# Designing a nanobody against a PqqD family protein

The target is a PqqD family protein of the HPr-rel-A system from Bacteroidota, or possibly one domain of it. Its binding site combines a strand, the loop that follows, and neighbouring helices.

Target sequence: MRIKKNIAISESGFMFNPITGESFTVNPIGTEILQMINDGFESDQIIEAICNKYQVDQHTFDKDLTDFTGMLDHHHLSQHHDKEEA

Starting nanobody: QVQLQESGGGLVQAGESLRLSCAASGGTSSIDIMGWFRQAPGKEREFVASIKNVFGMIYAMDFVKGRFTISRDNSKNTLYLQMNSLKPEDTAVYYCAASRRRYLTKDEEDYDYWGQGTQVTVSS

Predicted complex (target, then binder):
Amino acid sequence: MRIKKNIAISESGFMFNPITGESFTVNPIGTEILQMINDGFESDQIIEAICNKYQVDQHTFDKDLTDFTGMLDHHHLSQHHDKEEA
Amino acid sequence: QVQLQESGGGLVQAGESLRLSCAASGGTSSIDIMGWFRQAPGKEREFVASIKNVFGMIYAMDFVKGRFTISRDNSKNTLYLQMNSLKPEDTAVYYCAASRRRYLTKDEEDYDYWGQGTQVTVSS
Repeated sequence: MRIKKNIAISESGFMFNPITGESFTVNPIGTEILQMINDGFESDQIIEAICNKYQVDQHTFDKDLTDFTGMLDHHHLSQHHDKEEA
Repeated sequence: QVQLQESGGGLVQAGESLRLSCAASGGTSSIDIMGWFRQAPGKEREFVASIKNVFGMIYAMDFVKGRFTISRDNSKNTLYLQMNSLKPEDTAVYYCAASRRRYLTKDEEDYDYWGQGTQVTVSS
């Protein structure tokens, strides 16, 4: 999964889709996750890094990460490896 | 059963501010998505904003950006809507809602629990 190149992302957690005109905000942890996604981290790497740093329950965070990436897809902010065209 | 009770509505002058509250009770630990809708006289209910507790993710309609702020106090199990620079067109009954869905949504059909509403009237 990657964030689409046309999505503007600020360091303060603001995201803007210029095609839809929609914007979203996330907290600092959400911003770190977005950076890891753009750096090519897989879900298990993100879970390990965040759970170690913030001492959150791994089962709960896995569900939360799935919800977060689902929101990105639902609002057309991300693209999947499986959906990439040659 | 999850129960939602809005408060803080009233009559205000245009340009003033008002803060709505929504107290949640009754098994709320499984509810991560809460939001505000509003219904003006003679109009359909419309989505205002919603918040997902995890990562503080907020989805809000353009007409509220810069004027309304949604927030949640987890220690009090309370949802807030801070409304600044109020206009007569903001006059409506404001509803608190909660959803069992995993994703933020603007669709009222996805919200399972509703408060009774609080009237906000903005005079010119």

Numbering runs sequentially along each chain, without an antibody numbering scheme. All structures here are predicted, and every binding outcome is computed from them rather than measured. Each design adds one mutation to the parent, meaning the best design so far.

## Where CDR2 and CDR3 meet the target

Q: What happens when Y59F removes a hydroxyl from CDR2?

A: Predicted affinity stays about level, and the parent is retained. Tyr59 hydrogen-bonds to the target's Glu22 and rests against Phe24 and His75. The mutant cannot be placed reliably, but the result suggests that the hydroxyl is dispensable.

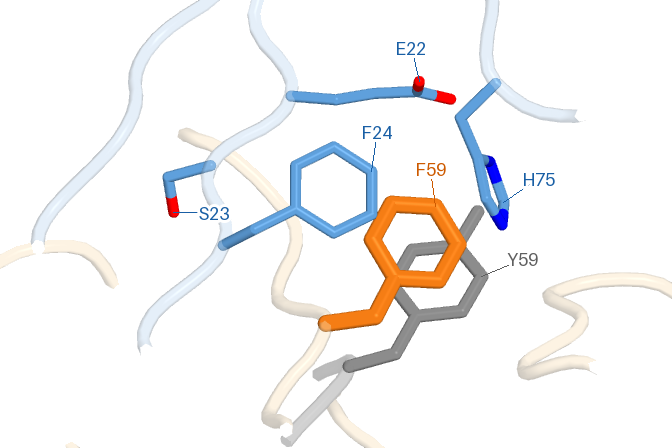
Y59F near target Glu22, Phe24 and His75, with the old side chain gray, the new one orange and target residues blue. Only one of the repeated predictions is pictured each time, with dashes for its possible hydrogen bonds; the text goes by what most predictions agree on, which may be fewer bonds.

Q: How does Y103K, in CDR3, fare?

A: The modelled interaction gets weaker, so Tyr103 stays. Its ring lies across the target's helical Asp67, Gly70 and Met71. The mutant's pose is uncertain, though a flexible, charged lysine probably covers this surface less well.

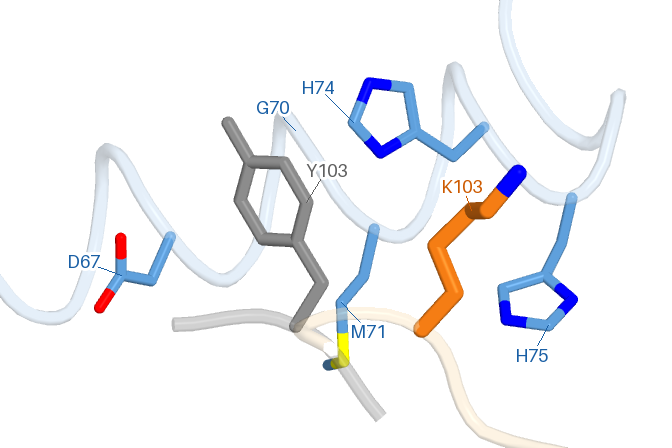
Y103K with target Asp67, Gly70 and Met71.

Q: What does F55A do at the tip of CDR2?

A: It is predicted to destabilize the complex and is dropped. Phe55 nestles among the target's Ile29, Ile33, Phe61, Asp64 and Phe68, while its backbone hydrogen-bonds to Asn27. No dependable pose emerges for the mutant, but alanine would presumably leave this largely hydrophobic pocket unfilled.

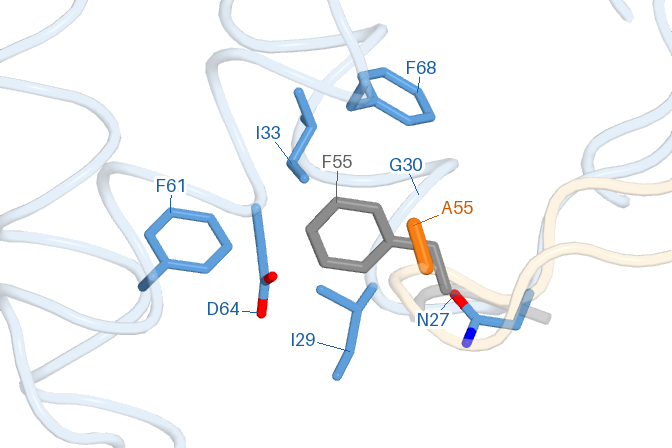
F55A with target Asn27, Ile29, Ile33, Phe61 and Phe68.

Q: And V54T, next door?

A: The modelled interface improves, making this design the parent. Valine and threonine both lean on the target's Asp64, so the contacts do not explain the gain. A similarly shaped side chain bearing a hydroxyl may better suit the acidic surroundings.

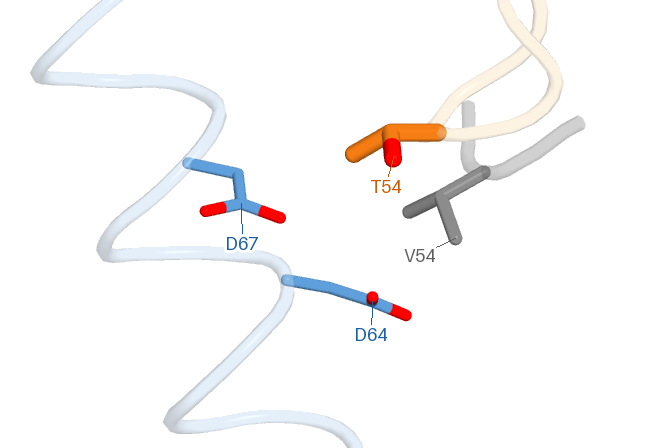
V54T with target Asp64 and Asp67.

Q: What follows from R102Y in CDR3?

A: Predicted affinity decreases, and the parent stands. Arg102 forms a salt bridge with the target's Asp67. Tyrosine instead rests on Asp67 and Gly70, while the binder's Tyr103 loses its own contact with Gly70. The new packing apparently cannot replace the charge pair.

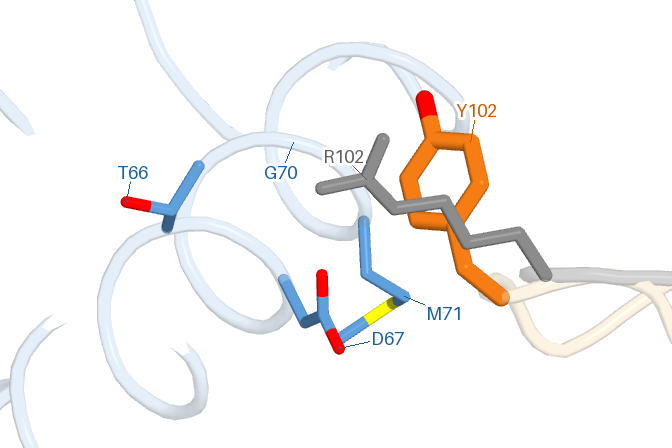
R102Y with target Asp67 and Gly70.

Q: What if Y103G removes that neighbouring side chain altogether?

A: The modelled interface deteriorates sharply, and the mutation is discarded. In this parent, Tyr103 spans the target's Asp67, Gly70, Met71 and His74. The glycine design has no trustworthy pose, but together with the lysine result it suggests that the helix needs a broad ring here.

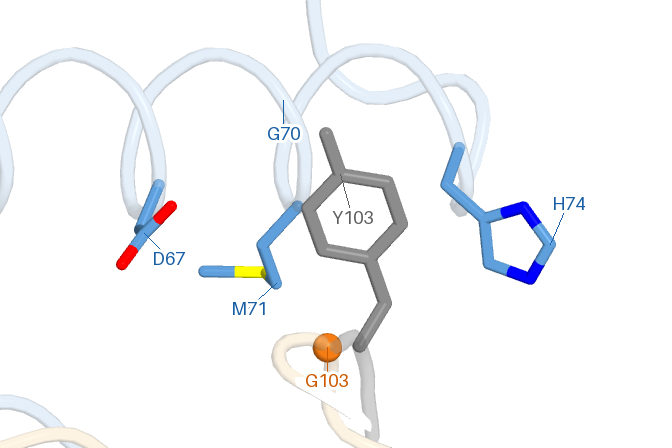
Y103G with target Asp67, Gly70, Met71 and His74.

Q: How does Y59S compare with the parent?

A: The modelled interaction gets much weaker, so Tyr59 remains. Besides its hydrogen bond to the target's Glu22, it packs against that residue, Phe24 and His75. The mutant's placement is unresolved. Since phenylalanine is tolerated and serine is not, the ring likely matters more than the hydroxyl.

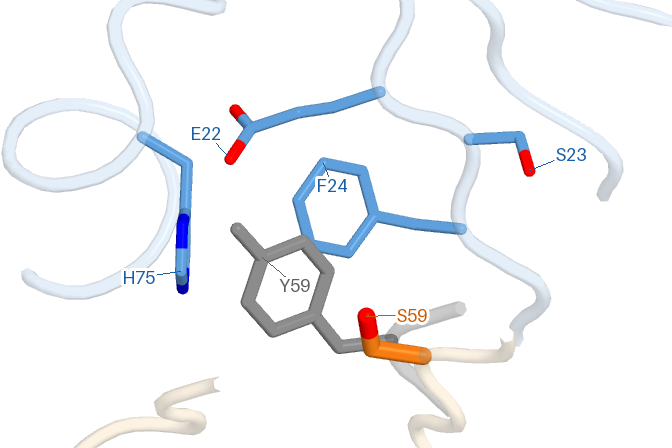
Y59S with target Glu22, Phe24 and His75.

## Along the target's strand and across to its helix

Q: What is the effect of I58T in CDR2?

A: It is predicted to stabilize the complex and joins V54T in the parent. Ile58 pairs backbone to backbone with the target's Thr25. Threonine keeps that pairing and adds hydrogen bonds to both the backbone and side chain of Thr25, which probably explains the gain. The binder's Asp62 also comes to rest on the target's Phe16.

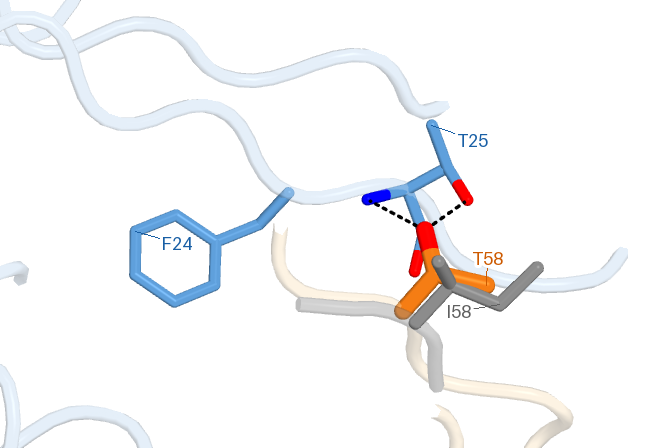
I58T with target Phe24 and Thr25.

Q: What does R101Y do in CDR3?

A: Predicted affinity hardly moves, and the mutation is not kept. Arg101 has no consistent partner on the target. Tyrosine reaches the target's His74, but the binder's Ala60 loses a backbone hydrogen bond to Ser23 on the target's strand. These changes may offset each other.

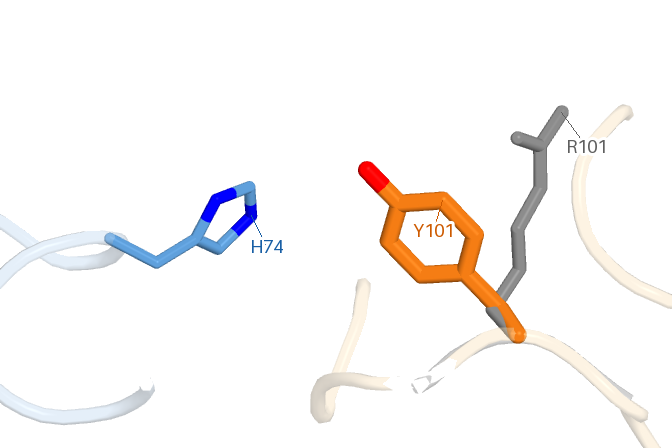
R101Y with target His74.

Q: What about G56D, back in CDR2?

A: The modelled interaction gets stronger, and the parent now carries V54T, I58T and G56D. Both glycine and aspartate only graze the target's Thr25, Val26 and Asn27, leaving the gain unexplained by contacts. Aspartate might favor the loop's bound shape, but that is conjecture.

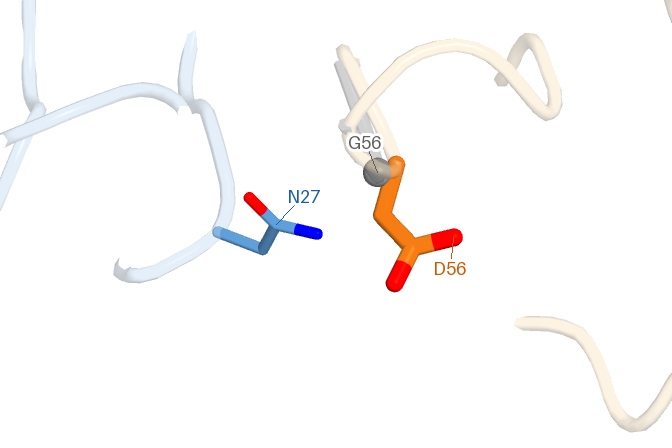
G56D with target Asn27.

## The helical face and its pocket

Q: How does T54S change the picture?

A: The modelled interface deteriorates, so threonine stays. In this parent, Thr54 packs against the target's Asp64, Phe68 and Met71 and hydrogen-bonds to Asp67. Serine merely brushes Asp64. Considering valine too, the position seems to benefit from having both a branched shape and a hydroxyl.

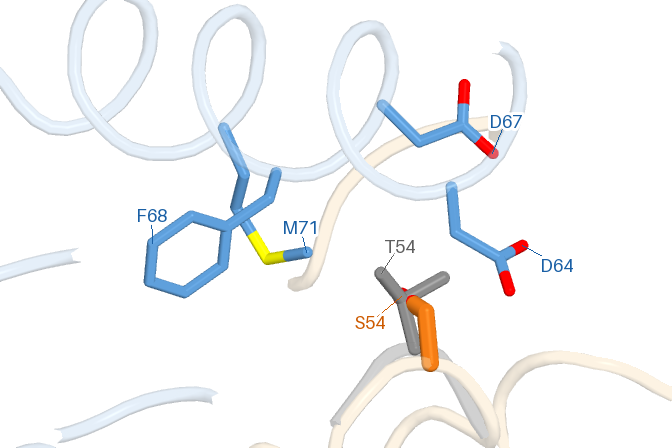
T54S with target Asp64, Asp67, Phe68 and Met71.

Q: What does R101Y do in the current parent?

A: The modelled interaction is again essentially unchanged, and Arg101 is retained. Arginine still lacks a lasting contact, tyrosine only skims the target's His74, and the binder's Asp56 settles against the target's Asn27. Neither residue at position 101 appears to contribute much.

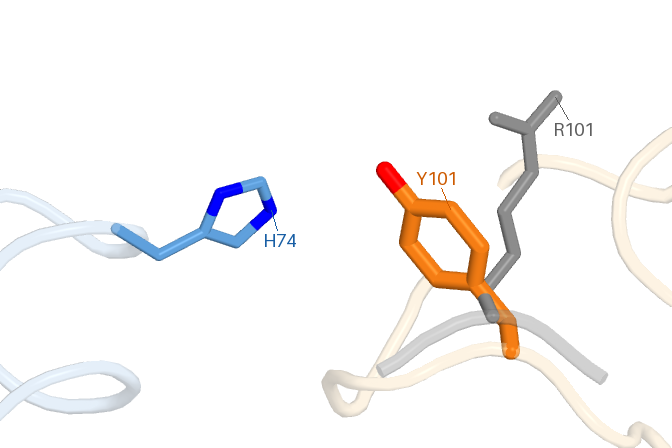
R101Y in the later parent, with target His74.

Q: What happens when F55Y adds a hydroxyl?

A: Predicted affinity decreases, leaving the parent in place. Tyrosine preserves the backbone hydrogen bond to the target's Asn27 and the packing against Ile29, Gly30, Ile33, Asp64 and Phe68. However, it loses Phe61, and the binder's Thr54 loses touch with the target's Met71. The pocket probably accommodates the extra polar group poorly.

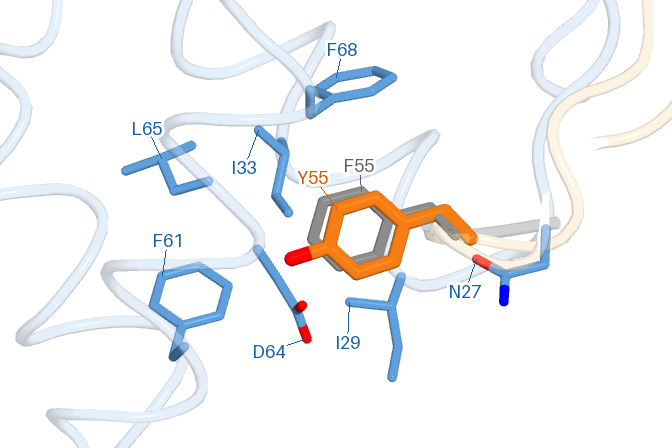
F55Y with target Asn27, Ile29, Ile33, Phe61 and Phe68.

Q: And F55V at the same position?

A: This mutation is predicted to destabilize the complex severely and is rejected. Of phenylalanine's target contacts, valine keeps only Asp64, and the backbone bond to Asn27 disappears. The binder's Thr54 also loses its hold on Asp64 and Asp67.

There are compensations: the binder's Lys52 and Asp56 gain packing against the target's Asp67 and Asn27, respectively, and its Asp32 no longer sits near the like-charged Asp67. These seem insufficient to make up for a side chain too short to fill the pocket.

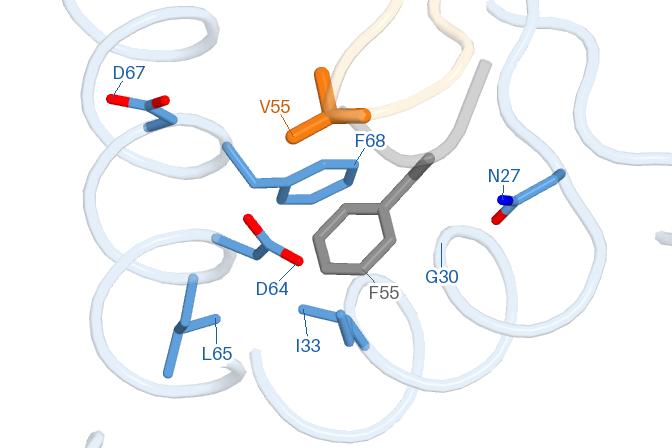
F55V with target Asn27, Gly30, Ile33, Asp64 and Phe68.

## Acidic residues in CDR3 and CDR1

Q: What does D110L do in CDR3?

A: The modelled interface holds steady, and the parent is kept. Neither aspartate nor leucine makes a persistent target contact, so the added hydrophobic group presumably has nothing to bind.

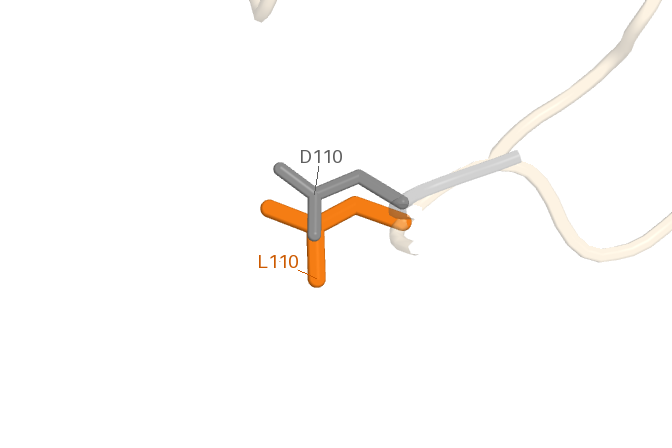
D110L, with no target residue near enough to be drawn.

Q: How does D32Q, in CDR1, turn out?

A: Predicted affinity is about the same, and the mutation is not adopted. Asp32 lies near the target's Asp67, another negative charge, whereas glutamine makes no regular contact. Removing that pairing brings no clear benefit, suggesting that any repulsion is mild.

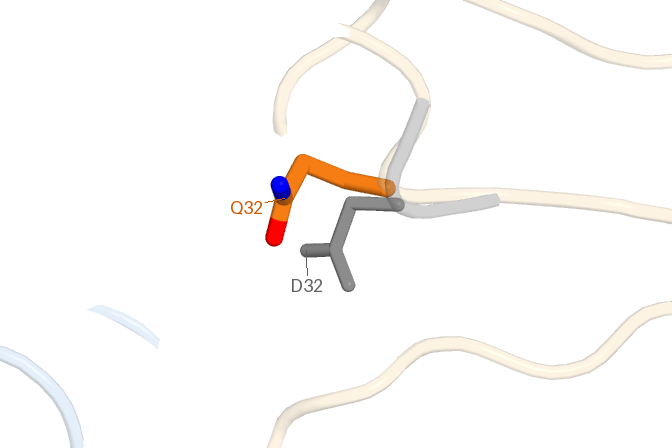
D32Q, with no target residue within drawing range.

## What the target wants from a binder

The best design overall combines V54T, G56D and I58T. Its predicted affinity is far higher than the starting nanobody's, and its interface is modelled with confidence.

Final sequence: QVQLQESGGGLVQAGESLRLSCAASGGTSSIDIMGWFRQAPGKEREFVASIKNTFDMTYAMDFVKGRFTISRDNSKNTLYLQMNSLKPEDTAVYYCAASRRRYLTKDEEDYDYWGQGTQVTVSS

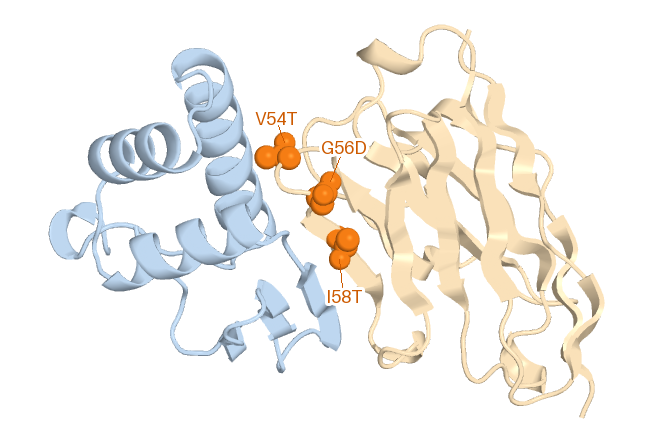
The final complex, with the target pale blue, the binder pale orange and the side chains that differ from the start as orange spheres.

The predictions favor a CDR2 anchored by Phe55 in the pocket lined by the target's Ile29, Ile33, Phe61 and Phe68. Beside it, they prefer threonine at 54, which combines packing with a hydrogen bond to Asp67, and aspartate over glycine at 56, for reasons that remain unclear. Along the target's strand, they favor threonine at 58 to bond with Thr25 and an aromatic ring at 59 against Phe24 and His75.

In CDR3, the predictions favor positively charged Arg102 opposite the target's Asp67 and the ring of Tyr103 over Gly70, Met71 and His74. Several unmutated binder residues also support the model, although their importance is untested. Lys52 and Lys106 form salt bridges with the target's Asp67 and Glu22, respectively, Met57 and Leu104 pack against Met71, and the backbones of Ala60 and Asp62 pair with the strand.

The changes to avoid, according to the predictions, are losing the rings at 55, 59 or 103, adding a hydroxyl at 55, trimming Thr54 to serine, and trading the Arg102 salt bridge for packing. The mutations tried at 32, 101 and 110 make little predicted difference.